# Designing a minibinder for a Rieske domain protein

The target is a Rieske domain-containing protein from Sphingopyxis macrogoltabida.

Target sequence: MTERAMSGEESASATWHSVVDCSAVDSGEAYGAEINGQQIVIFHTEEGFFCTGNLCTHGEAMLSDGLLDGCIVECPLHFAQFDVRTGEALSSPAFIPVSSYPTRIVDEKVEILMPS

Starting binder: GLFRELLERQEFGAIKEALRQEARQAVRAGISEEEFARRIRRRLREEGLSEYYVRFYTRYASVLWRQALAKYRAALAQ

Computed backbone of the complex, before any changes:
Amino acid sequence: MTERAMSGEESASATWHSVVDCSAVDSGEAYGAEINGQQIVIFHTEEGFFCTGNLCTHGEAMLSDGLLDGCIVECPLHFAQFDVRTGEALSSPAFIPVSSYPTRIVDEKVEILMPS
Amino acid sequence: GLFRELLERQEFGAIKEALRQEARQAVRAGISEEEFARRIRRRLREEGLSEYYVRFYTRYASVLWRQALAKYRAALAQ
């Protein structure tokens, strides 16, 4: 990215990135990847595909190794629960939310909206 | 035991894969979801994992059993 901006303008510079074929992530499963230096995870739920940061609060465990039950993922190290649709931390106010990225399906691929 | 050793090393992916393999074997042997979960729960307790991890991985075993059944049925339909 060649521009730096206040937080509002960073949102305006976001672009869509292709991550993975929809068929590569079965329902109930997760797919970890790195896009633009960011560790992210795609979750395939009955409500559709969602994307969050893949690192749990302390960066020592990946949510892709967690238990996905519906739209709630539970980290195996810190026992934190997150809503995969929003990144919200649900089990403890001491845990920082994970990043959440808008998702869409284009040409049978999962795409995410991420700052450049 | 294996699960305790993997947990102590924080090998969470390896625990998940080990449970997936055992779920596949259970499905092929005709062991029900409830019986598989009961066996996993007993084993994790016998290995001395905390009650939190016992509950966590027993629930995950049930998820993996259902996935294994779906794949087994798909393979039989070929």
């Amino acid at each position: 990215m060649t521009e730096r901006a206040m937080s509002g303008e960073e949102s305006a510079s976001a672009t869509w990135h292709s991550v993975v074929d929809c068929s590569a992530v079965d329902s109930g499963e997760a797919y970890g990847a790195e896009i633009n230096g960011q560790q992210i995870v795609i979750f395939h739920t009955e409500e559709g595909f969602f994307c969050t940061g893949n690192l749990c609060t302390h960066g020592e465990a990946m949510l892709s190794d967690g238990l996905l039950d519906g739209c709630i993922v539970e980290c195996p190290l810190h026992f934190a629960q997150f809503d995969v649709r929003t990144g919200e931390a649900l089990s403890s106010p001491a845990f920082i939310p994970v990043s959440s990225y808008p998702t869409r399906i284009v040409d049978e691929k999962v795409e995410i909206l991420m700052p450049s | 035991g294996l699960f305790r050793e993997l947990l102590e090393r924080q090998e969470f992916g390896a625990i998940k894969e080990a449970l997936r393999q055992e779920a596949r074997q259970a499905v092929r042997a005709g062991i029900s979801e409830e019986e598989f979960a009961r066996r996993i729960r007993r084993r994790l307790r016998e290995e001395g994992l905390s009650e939190y991890y016992v509950r966590f991985y027993t629930r995950y075993a049930s998820v993996l059993w259902r996935q294994a059944l779906a794949k087994y049925r798909a393979a039989l339909a070929q």

All structures here are computed, and so is every verdict on whether binding rises, falls or holds; nothing is measured.

## Helix 4 and the target's strands

The first candidate carries Y60->H, and the complex shows improved predicted binding over the starting design. In the binder's helix 4, histidine rests against target L67 just as tyrosine does. The smaller ring may let the binder settle differently, since K16 in its helix 2 gains a hydrogen bond to the backbone of target G66. This candidate becomes the template, the best design so far, on which further substitutions are made.

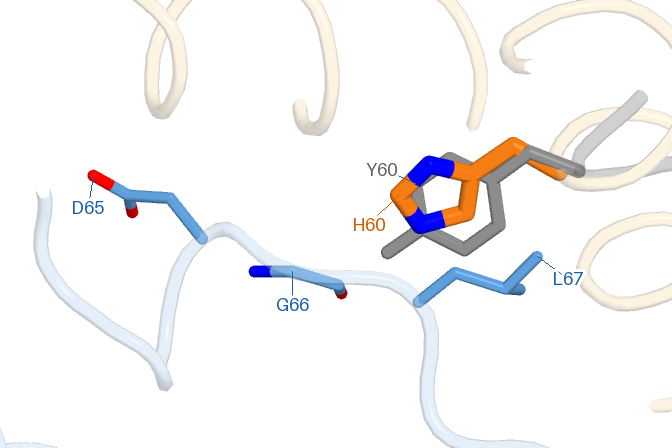
Y60->H near target D65, G66 and L67, with the old side chain in gray, the new one in orange and target residues in blue. Dashes in these pictures mark polar contacts in a single prediction; the description keeps to bonds found in a majority of the models.

After R59->A/K71->G, the modelled interface is plausibly less stable. In the template, these helix 4 residues form salt bridges, R59 with target E74 and K71 with target D26. Both bridges vanish, and alanine only grazes target L67, which arginine lies against. Binder K16 trades its G66 bond for a salt bridge to target E29, but the new contacts apparently do not compensate. The template stays.

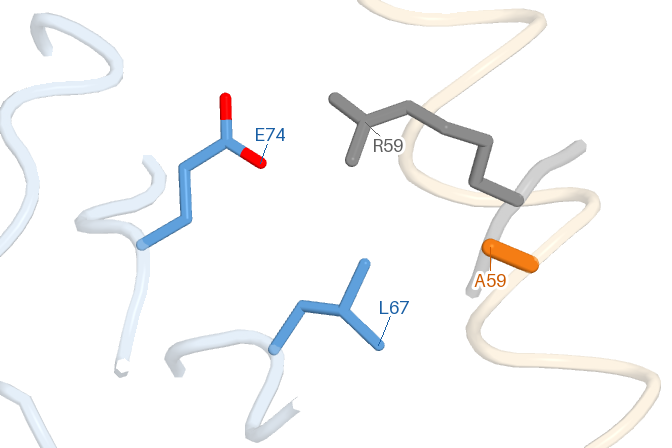
R59->A beside target L67 and E74.

When R20->L/R59->H/Q67->E is applied, binding should weaken sharply. No reliable pose emerges, so only the old contacts offer clues. Binder R20, in helix 2, pairs with target E29, R59 pairs with E74, and Q67, in helix 4, bonds to the backbone of G28. Removing two positive charges and adding a negative one probably suits this acidic surface poorly. All three are discarded.

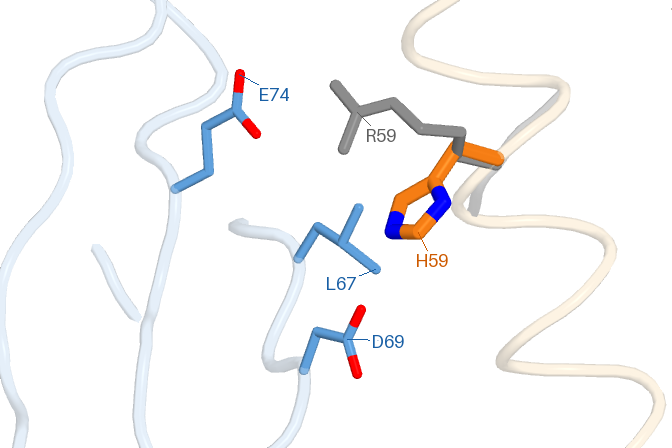
R59->H, overlaid on the template's pose, with target L67, D69 and E74.

## Contacts around the central strands

The F12->Y/K71->N variant is predicted to lose affinity. Binder F12, in helix 2, nestles among target A61, D65, P76 and L77, whereas tyrosine retains only D65 and P76. Asparagine still touches target D26 but has no charge to pair with it. Either loss could be responsible, and neither substitution is kept.

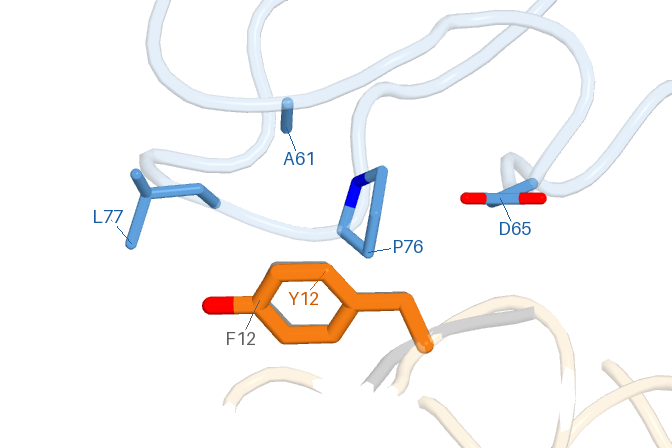
F12->Y among target A61, D65, P76 and L77.

Y52->M/Q67->H is likely beneficial for binding, relative to the template. Methionine, in helix 4, takes over tyrosine's contact with target F79. Histidine gives up glutamine's hydrogen bond to target G28 and merely brushes S27 and E29. These contacts do not explain the gain, and neither substitution can claim it alone. Both enter the template.

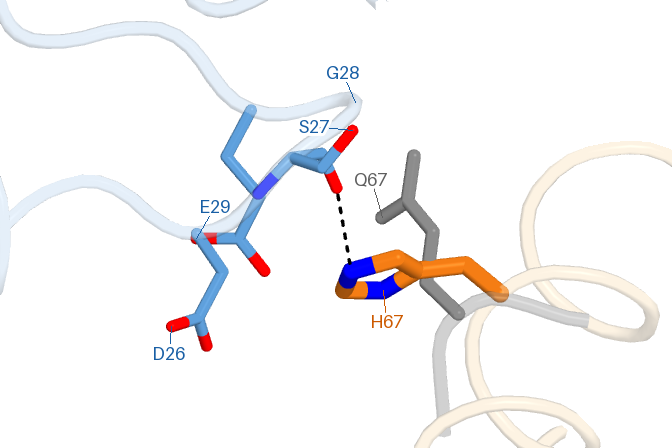
Q67->H alongside target D26, S27, G28 and E29.

Given F12->Y/K16->R/R59->Q, the candidate is expected to fall short of the template. This time tyrosine preserves all four contacts of F12, so the clearer losses lie elsewhere. Arginine at 16 still touches target D65 but lacks lysine's hydrogen bonds to the backbone of S64 and G66. Glutamine at 59 keeps target L67 and loses the E74 salt bridge. The template is unchanged.

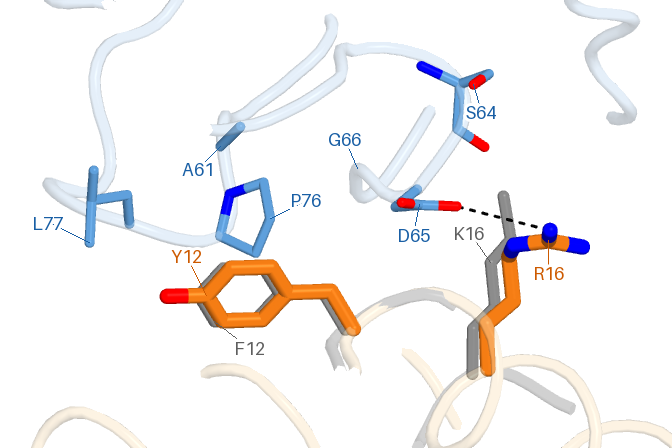
F12->Y and K16->R with target A61, S64, D65, G66, P76 and L77.

Following K71->E, the complex shows impaired predicted binding. The salt bridge to target D26 gives way to two negative charges close together. Because this substitution comes alone, it is good evidence that charge matters here, and lysine stays.

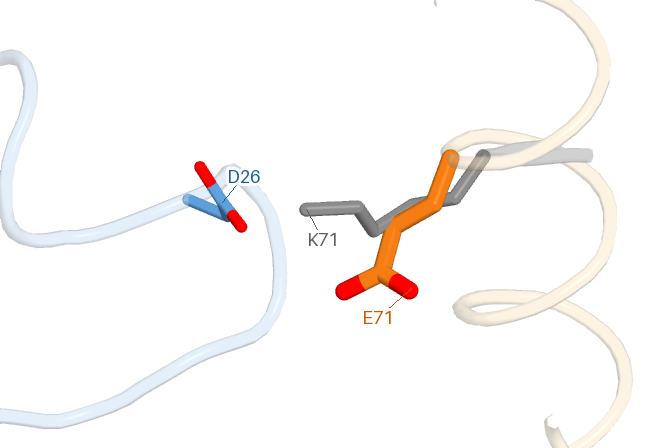
K71->E next to target D26.

With F12->K/R59->E, the modelled interface is plausibly much less stable. Lysine reaches target P76 and L77 but leaves A61 and D65, and glutamate puts a like charge beside target E74. Binder R55 picks up a salt bridge to E74, yet binder K16 and Y53 lose hydrogen bonds to the target's backbone. Poorer packing and repulsion probably add up, and the pair is dropped.

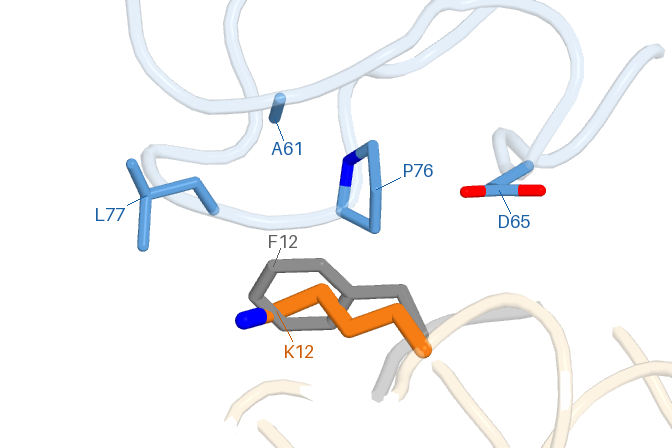
F12->K among target A61, D65, P76 and L77.

## The surface around target E74 and F79

When E17->M/F56->R/R59->Y is applied, binding should strengthen. Position 17, in helix 2, has no lasting target contact as either residue. The two helix 4 positions, however, swap chemistry. F56 lies across target L67, E74, C75, P76 and F79; arginine keeps F79 and takes over the E74 salt bridge from position 59. There, tyrosine covers target L67 and D69 and hydrogen-bonds to D69.

Binder Y57 also engages F79 and the backbone of target P76, while binder Y53 loses its bond to that backbone. The combination suggests that E74 can be served from another position, freeing 59 for a different job. All three substitutions join the template.

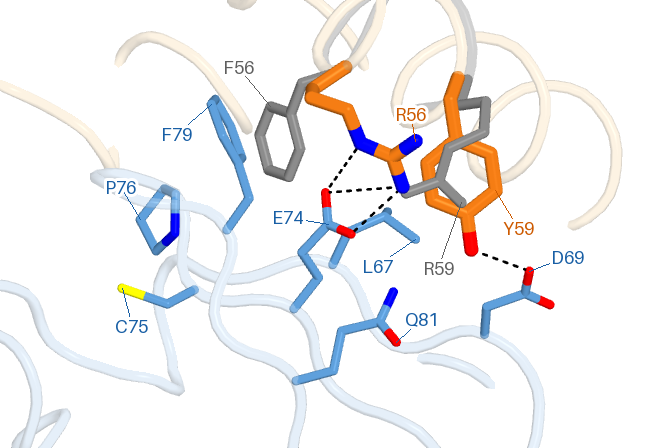
F56->R and R59->Y with target L67, D69, E74, C75, P76, F79 and Q81.

The M52->L variant is predicted to keep roughly the template's affinity. Leucine, another nonpolar side chain of similar size, leans on target F79 as methionine does. With no clear advantage to the change, M52 remains.

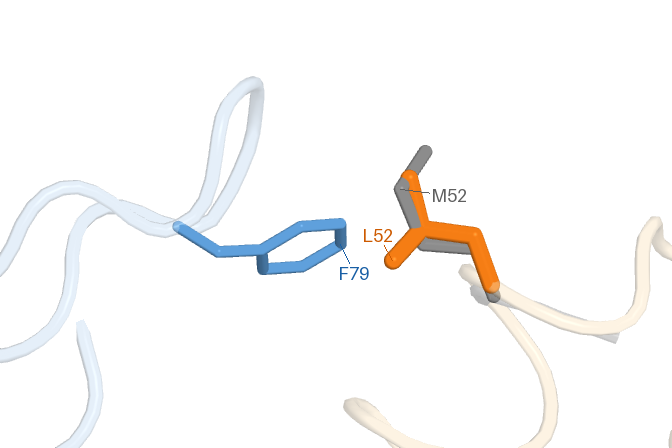
M52->L against target F79.

R56->V/Y57->F is likely to be strongly detrimental to binding. Valine touches target F79 but cannot pair with E74. Phenylalanine lacks the hydroxyl that links Y57 to the backbone of target P76, and its ring loses steady contact too. Binder F12 and K16 also shed contacts, suggesting that these polar links help seat both helices. The template keeps R56 and Y57.

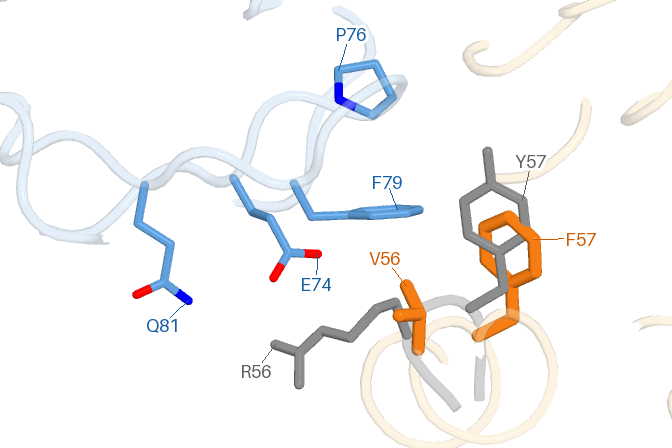
R56->V and Y57->F near target E74, P76, F79 and Q81.

## Where the two helices meet the target

Given G13->A/K16->R/Y57->V, the candidate is expected to fall far short of the template. It cannot be placed on the target with confidence. In the template, G13 of helix 2 just skims target D65, K16 bonds to the backbone of S64 and G66, and Y57 holds P76 and F79. Valine cannot reproduce tyrosine's reach or hydrogen bond, and arginine may again miss the backbone, though the blame cannot be divided. None is retained.

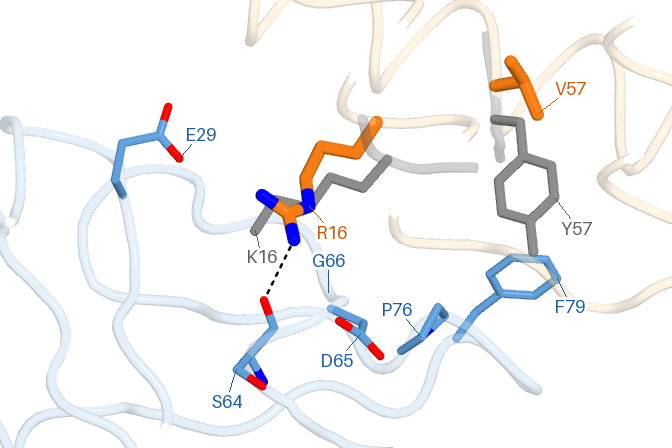
K16->R and Y57->V with target E29, S64, D65, G66, P76 and F79.

Following H60->Q, the complex shows severely impaired predicted binding. In the current template, H60 both contacts target L67 and hydrogen-bonds to E74. Glutamine keeps only L67, while binder F12 slips from target A61 and D65 and binder Y53 loses its bond to the L77 backbone. Since tyrosine also fares worse here, histidine's compact, polar ring seems to offer a particular fit. H60 stays.

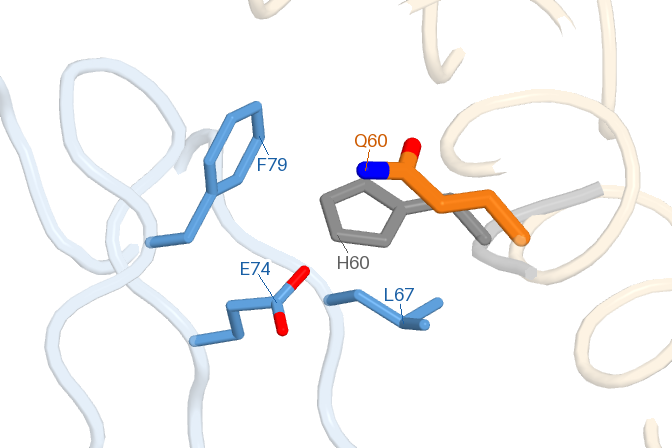
H60->Q near target L67, E74 and F79.

After M52->Y/Y59->F, the modelled interface is plausibly less stable. Tyrosine at 52 still meets target F79. Phenylalanine at 59 keeps target L67 but loses D69, having no hydroxyl to bond with it, and binder Y53 again lets go of the L77 backbone. The missing hydroxyl is a reasonable suspect, although Y52 also reverses part of an earlier favorable pair. The template stands.

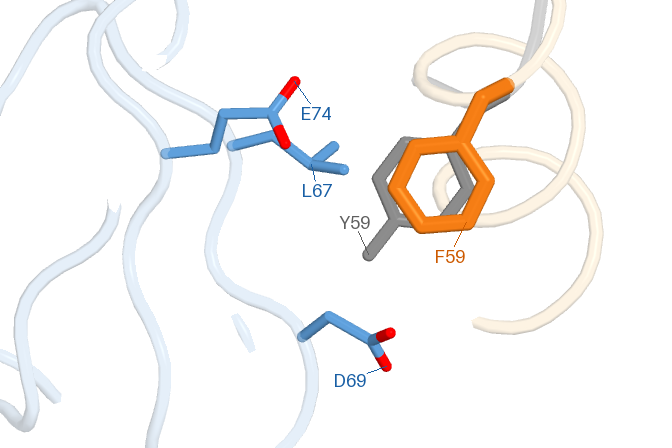
Y59->F beside target L67, D69 and E74.

## The target's loops

When F12->H/R66->Q is applied, binding should weaken greatly. Histidine retains only target P76 out of phenylalanine's four partners, and binder Y53 and Y57 lose their bonds to the target's backbone. Binder R66, in helix 4, has only a marginal contact with target D69, which glutamine loses. The smaller, more polar ring at 12 is the likelier cause, though the lost charge may contribute. Neither is adopted.

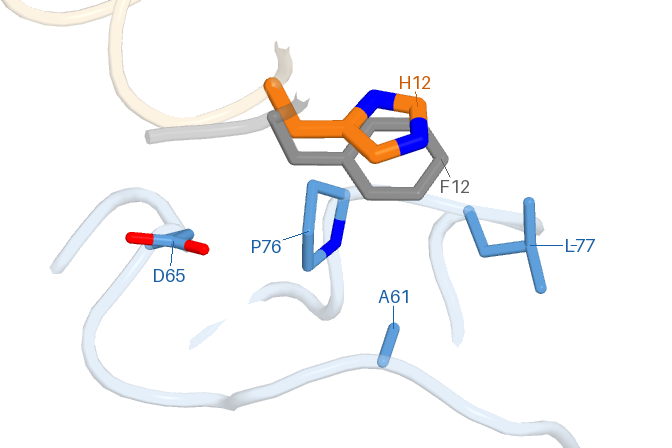
F12->H among target A61, D65, P76 and L77.

The M52->R variant is predicted to bind about as well as the template. Arginine's long side chain maintains the contact with target F79 and adds a hydrogen bond to the backbone of H78. An extra bond need not bring a net gain, perhaps because it replaces bonds to water. M52 is retained.

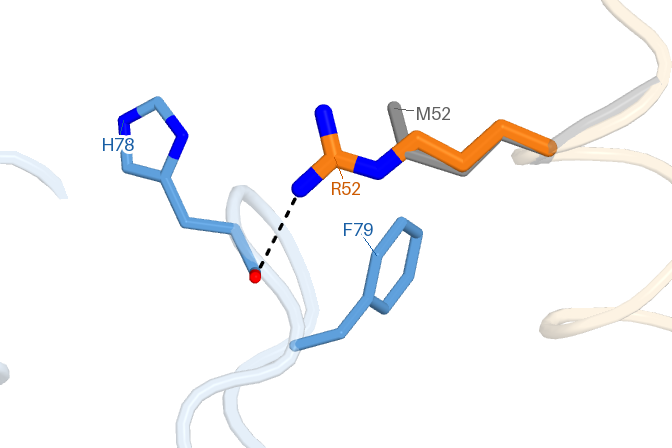
M52->R beside target H78 and F79.

## The resulting interface

The best design combines E17->M/Y52->M/F56->R/R59->Y/Y60->H/Q67->H. It is predicted to bind far better than the starting design, with a confidently modelled interface.

Final binder: GLFRELLERQEFGAIKMALRQEARQAVRAGISEEEFARRIRRRLREEGLSEMYVRRYTYHASVLWRHALAKYRAALAQ

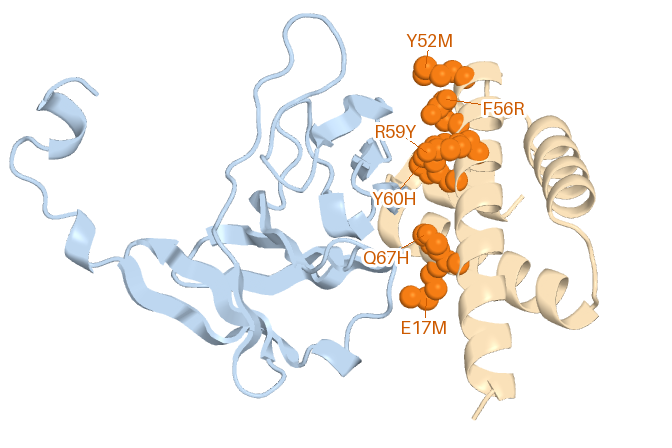
The whole final complex, with the target in pale blue, the binder in pale orange and side chains that differ from the start as orange spheres.

## What this target wants

The predictions favor a binder that covers the target's exposed nonpolar residues while satisfying the acids and backbone groups around them. In helix 2, that means phenylalanine at 12 against target A61, D65, P76 and L77, and lysine at 16 for the backbone of S64 and G66. Every candidate replacing either does worse, though always with other substitutions present.

In helix 4, the predictions favor arginine at 56 and histidine at 60 for target E74, with tyrosine at 59 for D69. Binder Y53 and Y57 bond to the backbone of target L77 and P76 and flank F79, while Y59, H60, V63 and L64 cover target L67. Position 52 is tolerant, with methionine, leucine and arginine all serving against F79. Toward the edge, binder R20 and K71 supply positive partners for target E29 and D26.

The changes to avoid are placing acids beside the target's acids, removing a salt bridge without a replacement, stripping the hydroxyls from Y57 or Y59, and exchanging F12 for a more polar residue. Even a seemingly mild swap such as H60->Q can carry a large predicted cost.